# Nanobody changes on a helical face of a GrpB family protein

The nanobody covered one face of a helix in a GrpB family protein from Bacillaceae, along with the strands and loop beside it. This surface mixed charged and polar side chains with aromatic and aliphatic patches. All structures and outcomes here came from a structure prediction model, and binding was never measured.

Target: MARKVEVTEYQPDWKAFCQSEVHRLSLVLDQEQVHFHHIGSTAVPGLAAKPIIDLLAEVPDLSWIDRRSPLIESKLGYIARGENGIAGRRYFFYETGDGTRLFHLHAYPVNHPEIERHLAFRDYLIAHPNTARSYGTLKKKLADKHPDDIDSYISGKDEFVKEAERAALKWKKGCP

Starting nanobody: EVQLVESGGGLVQAGGSLRLSCVASGIILRNHDMAWYRQPPGNERDWVATIVGTKTDYADSVKGRFTVSRDNAKNTLYLQMNSLEPEDTATYYCWDFKRFIWGQGTLVTVSS

Computed backbone of the complex, before any changes:
């Protein structure tokens, strides 16, 4: 049984939760060697999203994060999932005691191509509010159609996401 | 049933001090990472401080003036606020990372 799909209107508190989580992670990790970004839909003001905050950690290399994975799990309560489908990533998630998913942590070594893809996508949607609203509308429709089927939800937004990512990367090349 | 109850807010003059309390029930506070947030009137909620075990971190705007601590025997989280400024006026909330819940908040008003 897949996780329940719930999409909510944008909540300003998502920014504060992300900032607080970055500081919680930093108290356990060496802050001088990691750089965090708020990514994904919760990083885009006004965008309806699942209320799960995505964090991107730029780390020196994968062995650095692998040595610290036990601390992230034992001290902070994350569950490590290795690459979870993306080569060169370390993926972690955090759930409350009742199973509510709150955070996704994506660790990439510096210069990994996925970093720019995530950042460009976020920045593009911030800069293009009509596109962000269209994406939010699509997600709400998919959540209504597939309330218990996360795989169909993800599949249903795939074309939009791929086109938006292509546009975002092209747009970012034109920025100073 | 888990509850967080903030108290200790009030009106204070600029330069003054105030200690906020957050009493927890339904959890054992020492086993939880906790935070303080604040919401200035008409604005978004801002992060103030986090405590993980005995380690603490603070927003730049309050660093050196605010101290978070806890009293595990009383199951209470504290925020000591010194050298208060009018910009510190807000409703203050405690936050439990594990249960992902807020308290009801306590209002702090700093007069110039």
């Amino acid at each position: 049984m897949a996780r329940k799909v719930e999409v909510t209107e944008y909540q300003p508190d998502w920014k504060a939760f992300c900032q607080s989580e970055v500081h919680r992670l930093s108290l356990v990790l060496d802050q001088e060697q990691v750089h965090f970004h708020h990514i994904g839909s919760t990083a885009v003001p006004g965008l309806a999203a699942k209320p799960i905050i995505d964090l991107l950690a730029e780390v020196p290399d994968l062995s650095w994060i692998d040595r610290r994975s036990p601390l992230i799990e034992s001290k902070l309560g994350y569950i490590a999932r290795g690459e979870n489908g993306i080569a060169g990533r370390r993926y972690f998630f955090y759930e409350t005691g009742d199973g509510t998913r709150l955070f996704h942590l994506h660790a990439y070594p510096v210069n990994h191509p996925e970093i720019e893809r995530h950042l460009a996508f976020r920045d593009y949607l911030i800069a293009h509010p009509n596109t962000a609203r269209s994406y939010g509308t699509l997600k709400k429709k998919l959540a209504d159609k597939h309330p218990d089927d996360i795989d169909s939800y993800i599949s249903g937004k795939d074309e939009f996401v791929k086109e938006a990512e292509r546009a975002a990367l092209k747009w970012k090349k034109g920025c100073p | 049933e888990v509850q967080l109850v903030e108290s200790g807010g009030g009106l204070v003059q600029a330069g003054g001090s105030l200690r906020l309390s957050c009493v927890a029930s339904g959890i054992i506070l020492r086993n939880h990472d906790m935070a303080w947030y604040r919401q200035p009137p008409g604005n978004e909620r801002d992060w103030v401080a986090t405590i993980v075990g005995t380690k603490t971190d603070y927003a730049d705007s309050v660093k050196g003036r605010f101290t978070v601590s806890r009293d595990n025997a009383k199951n209470t989280l504290y925020l000591q606020m010194n050298s208060l400024e009018p910009e510190d006026t807000a409703t203050y909330y405690c936050w439990d990372f594990k249960r992902f819940i807020w308290g009801q908040g306590t209002l702090v008003t700093v007069s110039s």

Numbering is sequential along each chain, with no antibody scheme applied. Every change was made in the nanobody, and each candidate was compared with the parent sequence, the best design up to that point.

## Threonine 50 to tryptophan

Changing threonine 50 to tryptophan made the nanobody far less likely to bind, by the model. Thr50, in CDR2, had rested against target Arg24. The candidate could not be placed reliably, suggesting too little room for an indole against the helix.

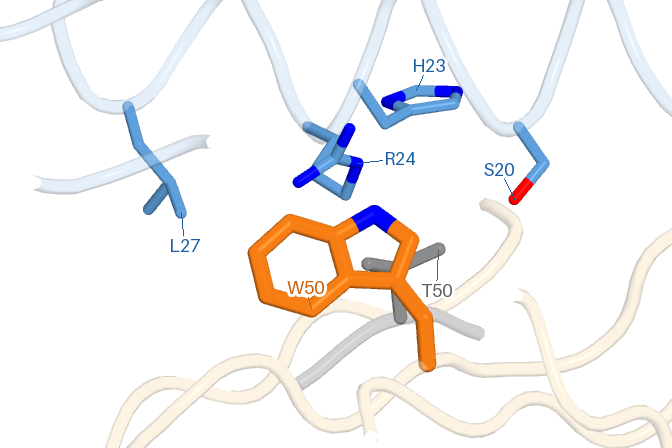
Threonine 50 to tryptophan near target Ser20, His23, Arg24 and Leu27, with the old side chain gray, the new one orange and target residues blue. The close-ups each come from a single predicted structure, whose polar contacts are dashed; only those that persist from model to model count as bonds in the text.

## Aspartate 57 to serine, phenylalanine 97 to tryptophan, lysine 98 to asparagine

Together, these changes were expected to reduce affinity sharply. In CDR2, Asp57 had hydrogen-bonded to target His23. In CDR3, Phe97 had lain against target Ser20 and Arg24, while Lys98 only grazed the surface. No dependable complex emerged, and the cause could not be isolated.

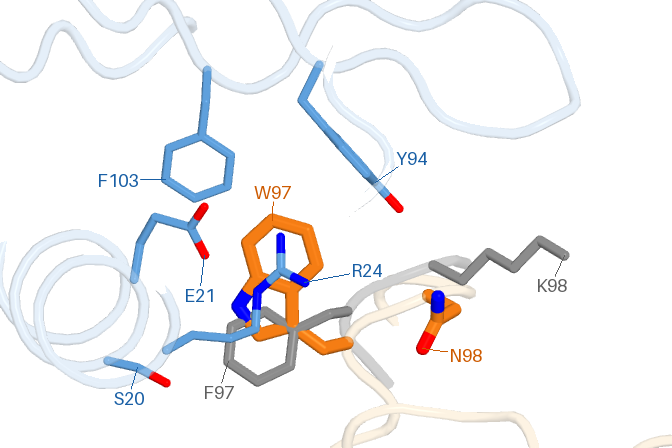
Phenylalanine 97 to tryptophan and lysine 98 to asparagine near target Ser20, Arg24 and Tyr94.

## Arginine 99 to serine

With arginine 99 changed to serine, the model rated binding more likely. Neither side chain held a lasting target contact at this CDR3 position, so the contacts did not explain the gain. This candidate became the parent sequence.

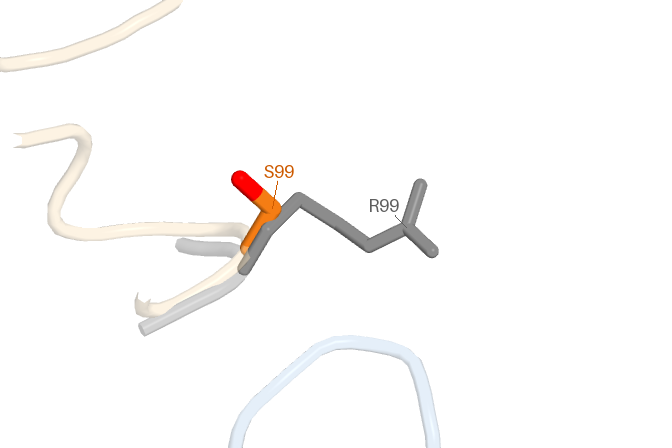
Arginine 99 to serine, with no target residue close enough to draw.

## Aspartate 33 to lysine, aspartate 57 to serine, phenylalanine 100 to isoleucine

This candidate was much less likely to bind, by the model, and its position on the target was uncertain. Asp33, in CDR1, had formed a salt bridge with target Arg24, which lysine might repel. Serine shortened the side chain facing target His23, and isoleucine removed a CDR3 ring from target Phe17 and Leu102. Any of these could have contributed.

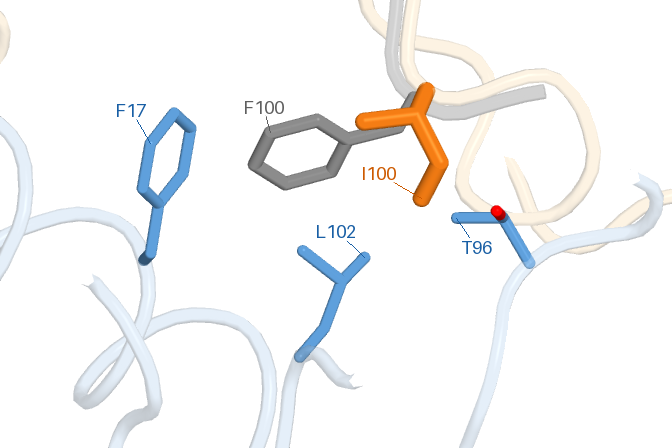
Phenylalanine 100 to isoleucine, laid onto the parent sequence's pose, near target Phe17, Thr96 and Leu102.

## Asparagine 31 to aspartate, glycine 53 to aspartate

The pair left expected affinity about the same. Position 31, in CDR1, had no steady target contact with either residue. Asp53, in CDR2, gained a salt bridge to target Lys75, but exposed charge pairs often add little because water competes for them. The parent sequence was kept.

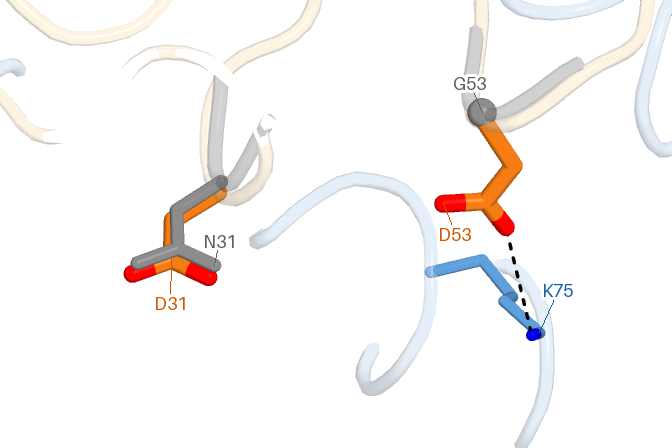
Glycine 53 to aspartate and asparagine 31 to aspartate, with target Lys75.

## Valine 52 to tryptophan

A steep fall in affinity was expected from changing valine 52 to tryptophan. Val52, in CDR2, had nestled against target Arg24 and Leu27. The model found no convincing arrangement for the candidate, probably because the large ring did not fit there.

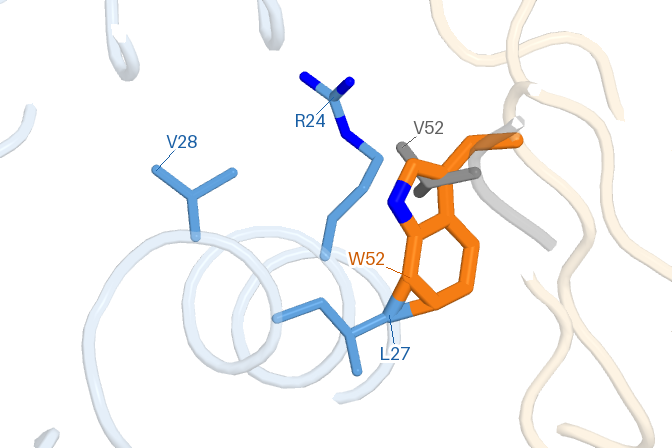
Valine 52 to tryptophan beside target Arg24, Leu27 and Val28.

## Lysine 55 to glycine, phenylalanine 97 to histidine

These changes were expected to enhance affinity. Glycine gave up the packing and hydrogen bond that Lys55, in CDR2, had made with target Leu27. His97 kept a ring against target Arg24 while its side chain offered polar groups, and the residue hydrogen-bonded to target Glu21, Arg24 and Tyr94. Nanobody Trp47 also gained a bond to target Ser20. A polar ring plausibly suited this site, though the changes came together. Both entered the parent sequence.

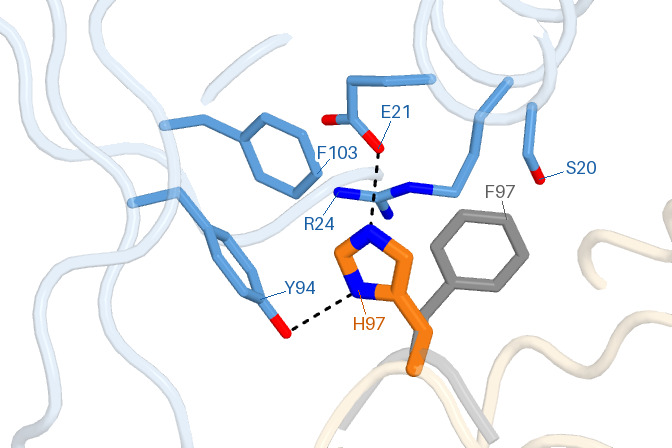
Phenylalanine 97 to histidine among target Ser20, Glu21, Arg24, Tyr94 and Phe103.

## Valine 52 to asparagine, aspartate 57 to asparagine

The model judged this double change far less likely to bind. Asn52 lost valine's packing on target Arg24 and Leu27, while Asn57 bonded to the backbone of target His23 and left Leu27. Nanobody Trp47 and Thr50 lost their bonds to target Ser20, suggesting that CDR2 and its neighbors sat less snugly.

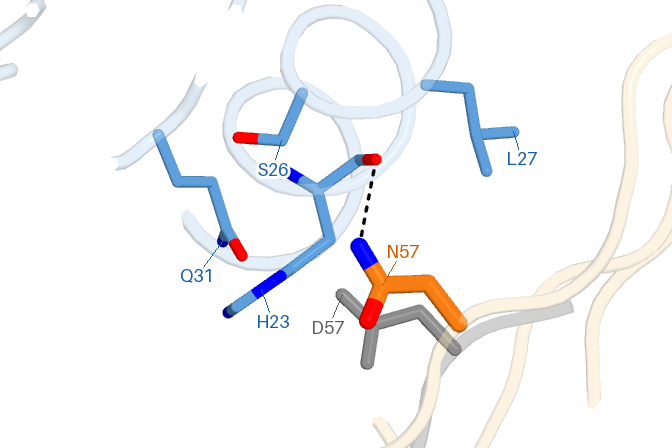
Aspartate 57 to asparagine near target His23, Ser26 and Leu27.

## Glycine 55 to lysine

Returning glycine 55 to lysine made no appreciable difference to expected affinity. Lysine again lay against target Leu27 and hydrogen-bonded to its backbone. Those contacts therefore seemed dispensable, which pointed to His97 as the source of the earlier gain. The parent sequence retained glycine.

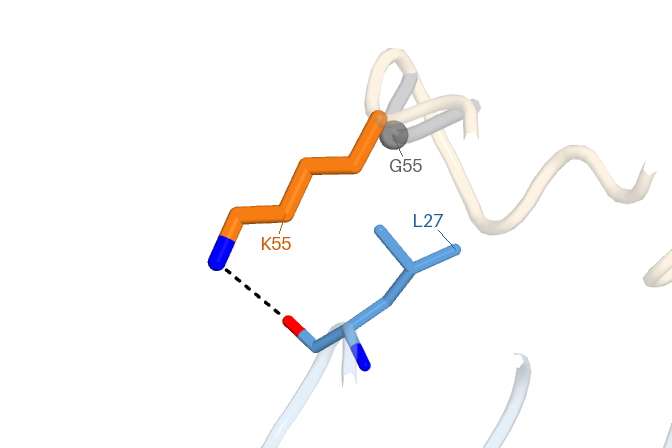
Glycine 55 to lysine beside target Leu27.

## Valine 52 to phenylalanine, glycine 55 to aspartate

Binding became much less likely, by the model, with these changes. No trustworthy complex was obtained. Phenylalanine may have crowded target Arg24 and Leu27, as tryptophan seemed to, but the new charge near Leu27 could also have mattered.

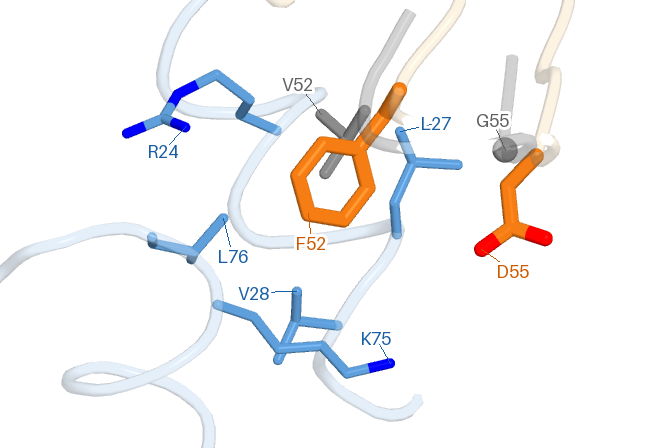
Valine 52 to phenylalanine and glycine 55 to aspartate near target Arg24, Leu27 and Val28.

## Serine 99 to lysine

Changing serine 99 to lysine left the modelled likelihood of binding essentially level. Neither residue engaged the target steadily, although nanobody Tyr37 lost its packing on target Ser20. Since lysine was tolerated, positive charge alone was a poor explanation for arginine's earlier disadvantage. Serine stayed.

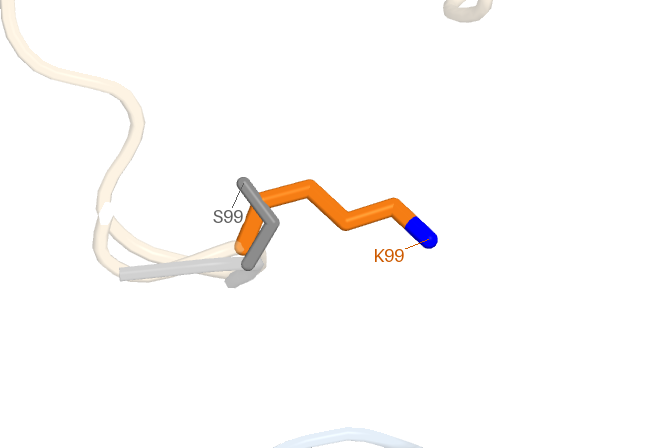
Serine 99 to lysine, with no target residue within drawing range.

## Valine 52 to isoleucine, aspartate 57 to lysine

Expected affinity dropped greatly with this pair. Ile52 preserved valine's contacts, but Lys57 lacked aspartate's hydrogen bond to target His23. Nanobody Thr50 left target Arg24 and Trp47 lost its bond to target Ser20, despite a new salt bridge from framework Glu44 to target Lys15. Either the charge reversal or the added bulk could have been responsible.

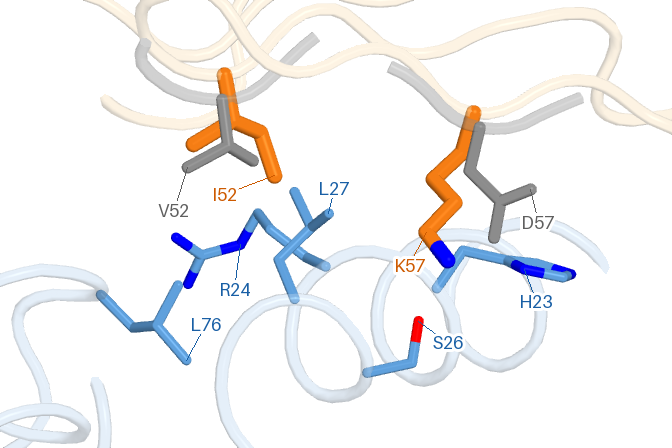
Aspartate 57 to lysine and valine 52 to isoleucine near target His23, Arg24 and Leu27.

## Asparagine 31 to aspartate, glycine 55 to lysine, histidine 97 to tyrosine

This combination was more likely to bind, by the model. Asp31 made no steady contact, and Lys55 regained target Leu27. Tyr97 packed on target Arg24 and hydrogen-bonded to both the side chain and backbone of target Ser20, which lost its bonds to nanobody Trp47 and Thr50. The backbone of Tyr97 also bonded to target Tyr94. Tyrosine was the likeliest contributor, since the other changes had appeared in neutral candidates, but it was not isolated. All three were carried into the parent sequence.

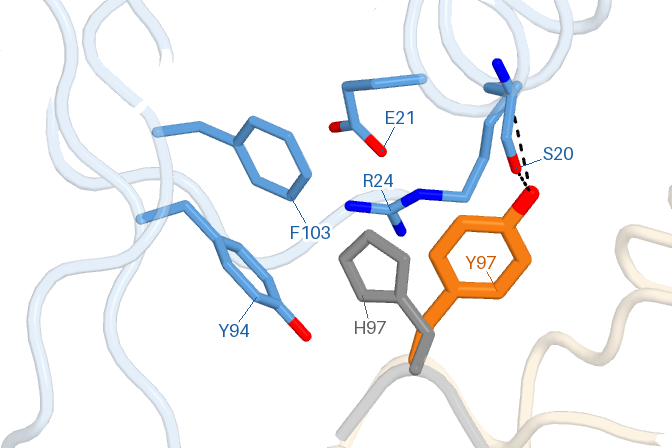
Histidine 97 to tyrosine among target Ser20, Glu21, Arg24, Tyr94 and Phe103.

## Tyrosine 97 to proline, lysine 98 to arginine

These changes were expected to reduce affinity substantially. Pro97 only brushed the target, losing tyrosine's hydrogen bonds and packing, and Arg98 stayed as marginal as lysine. Proline has neither an aromatic ring nor a backbone NH, making it the more probable cause.

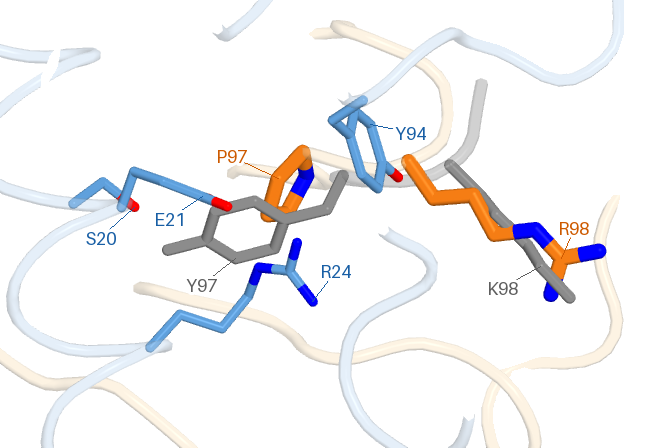
Tyrosine 97 to proline and lysine 98 to arginine near target Ser20, Arg24 and Tyr94.

## Tyrosine 97 to histidine, phenylalanine 100 to tyrosine

By the model, this candidate was less likely to bind. His97 bonded to target Arg24 but lacked tyrosine's bonds to Ser20. Tyr100 kept the contacts with target Phe17 and Leu102 and added Thr96 and Phe103. The broader contact brought no net benefit, though the two effects could not be separated.

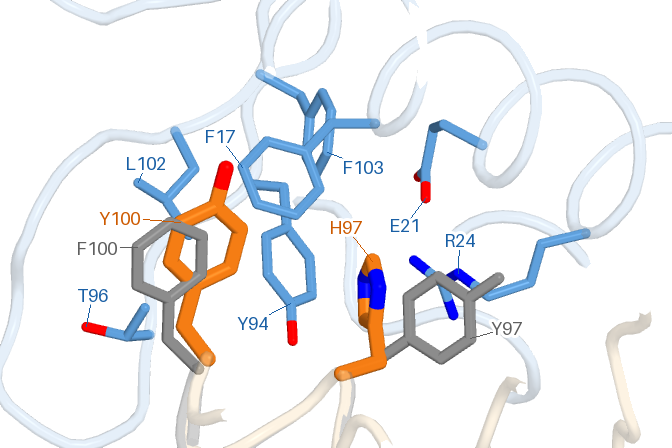
Tyrosine 97 to histidine and phenylalanine 100 to tyrosine near target Phe17, Arg24, Tyr94 and Leu102.

## Tyrosine 97 to threonine

On its own, changing tyrosine 97 to threonine was expected to cause a large loss of affinity. Thr97 still touched target Arg24 but bonded to neither Ser20 nor Tyr94. A hydroxyl on a short side chain apparently could not replace the ring's reach and packing surface.

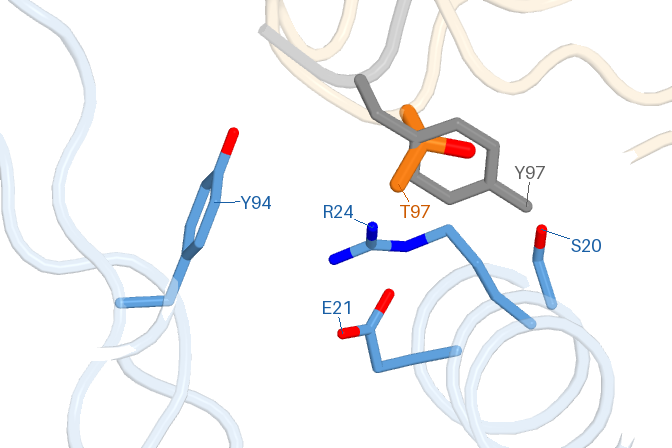
Tyrosine 97 to threonine near target Ser20, Glu21, Arg24 and Tyr94.

## Lysine 55 to leucine, tyrosine 97 to phenylalanine

The resulting nanobody was far less likely to bind, by the model. Leu55 packed on target Leu27 without lysine's hydrogen bond. Phe97 kept the contact with target Arg24 and the backbone bond to Tyr94, but lost the bonds to Ser20. Because position 55 had tolerated glycine, the missing hydroxyl was the stronger suspect, although leucine was not cleared.

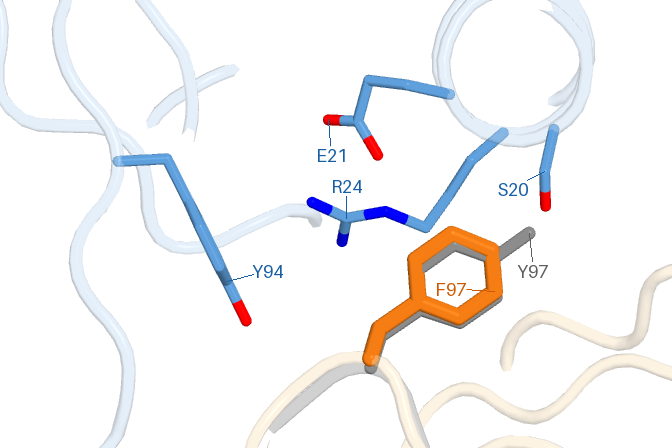
Tyrosine 97 to phenylalanine near target Ser20, Glu21, Arg24 and Tyr94.

## Alanine 35 to proline

Changing alanine 35 to proline was expected to reduce affinity. Both residues only grazed target Ser20 from CDR1. Nanobody Thr50 and Tyr97 actually gained hydrogen bonds, to target Ser20 and Glu21 respectively, so the contacts did not explain the decline. Proline may have strained the nanobody's backbone.

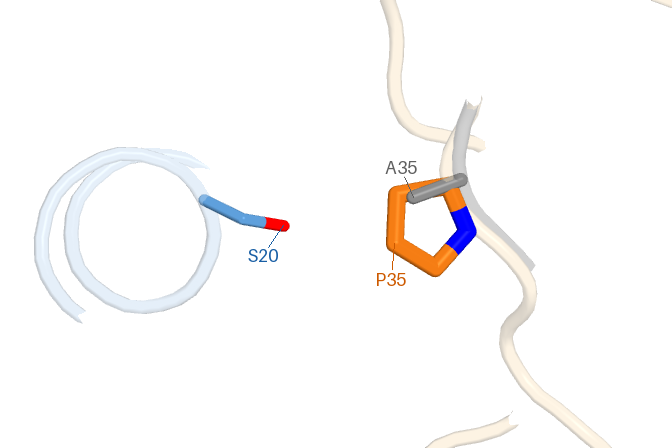
Alanine 35 to proline beside target Ser20.

## The final design and the target's preferences

The best design differed from the start by asparagine 31 to aspartate, phenylalanine 97 to tyrosine and arginine 99 to serine, with lysine restored at position 55. It was far more likely to bind than the starting nanobody, by the model, and its interface was predicted with confidence.

Final nanobody: EVQLVESGGGLVQAGGSLRLSCVASGIILRDHDMAWYRQPPGNERDWVATIVGTKTDYADSVKGRFTVSRDNAKNTLYLQMNSLEPEDTATYYCWDYKSFIWGQGTLVTVSS

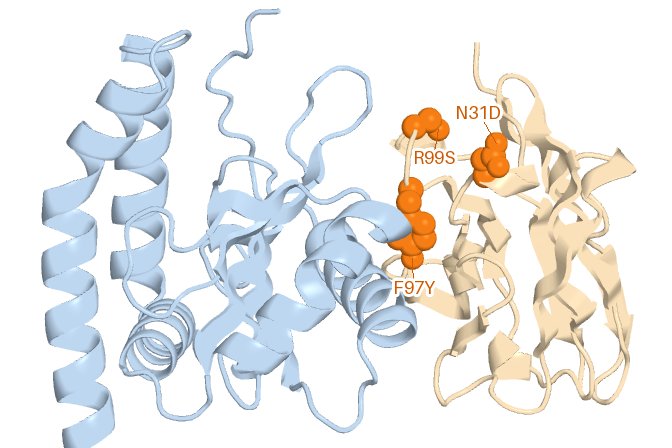
The final complex, with the target pale blue, the nanobody pale orange and side chains that differ from the start as orange spheres.

At nanobody position 97, the predictions favored a ring able to hydrogen-bond, with tyrosine lying against target Arg24 and reaching Ser20. They also favored compact Thr50 and Val52 against the helix. Asp33 paired with target Arg24 and Asp57 with target His23; both appeared worth keeping, though neither was changed alone.

Nanobody Trp95, Phe100 and Trp102 supplied aromatic packing on target Phe17, while framework Tyr37, Glu44, Arg45 and Trp47 covered the helix from target Pro12 to His23. Of these, only Phe100 was varied, and never alone. Positions 31, 53 and 55 appeared more permissive, and position 99 did better with serine than arginine.

The predictions argued against bulky rings at positions 50 and 52, a short or purely hydrophobic side chain at 97, and proline at 35. They favored preserving the close fit along the helix, while extra contacts at its margins brought no clear benefit.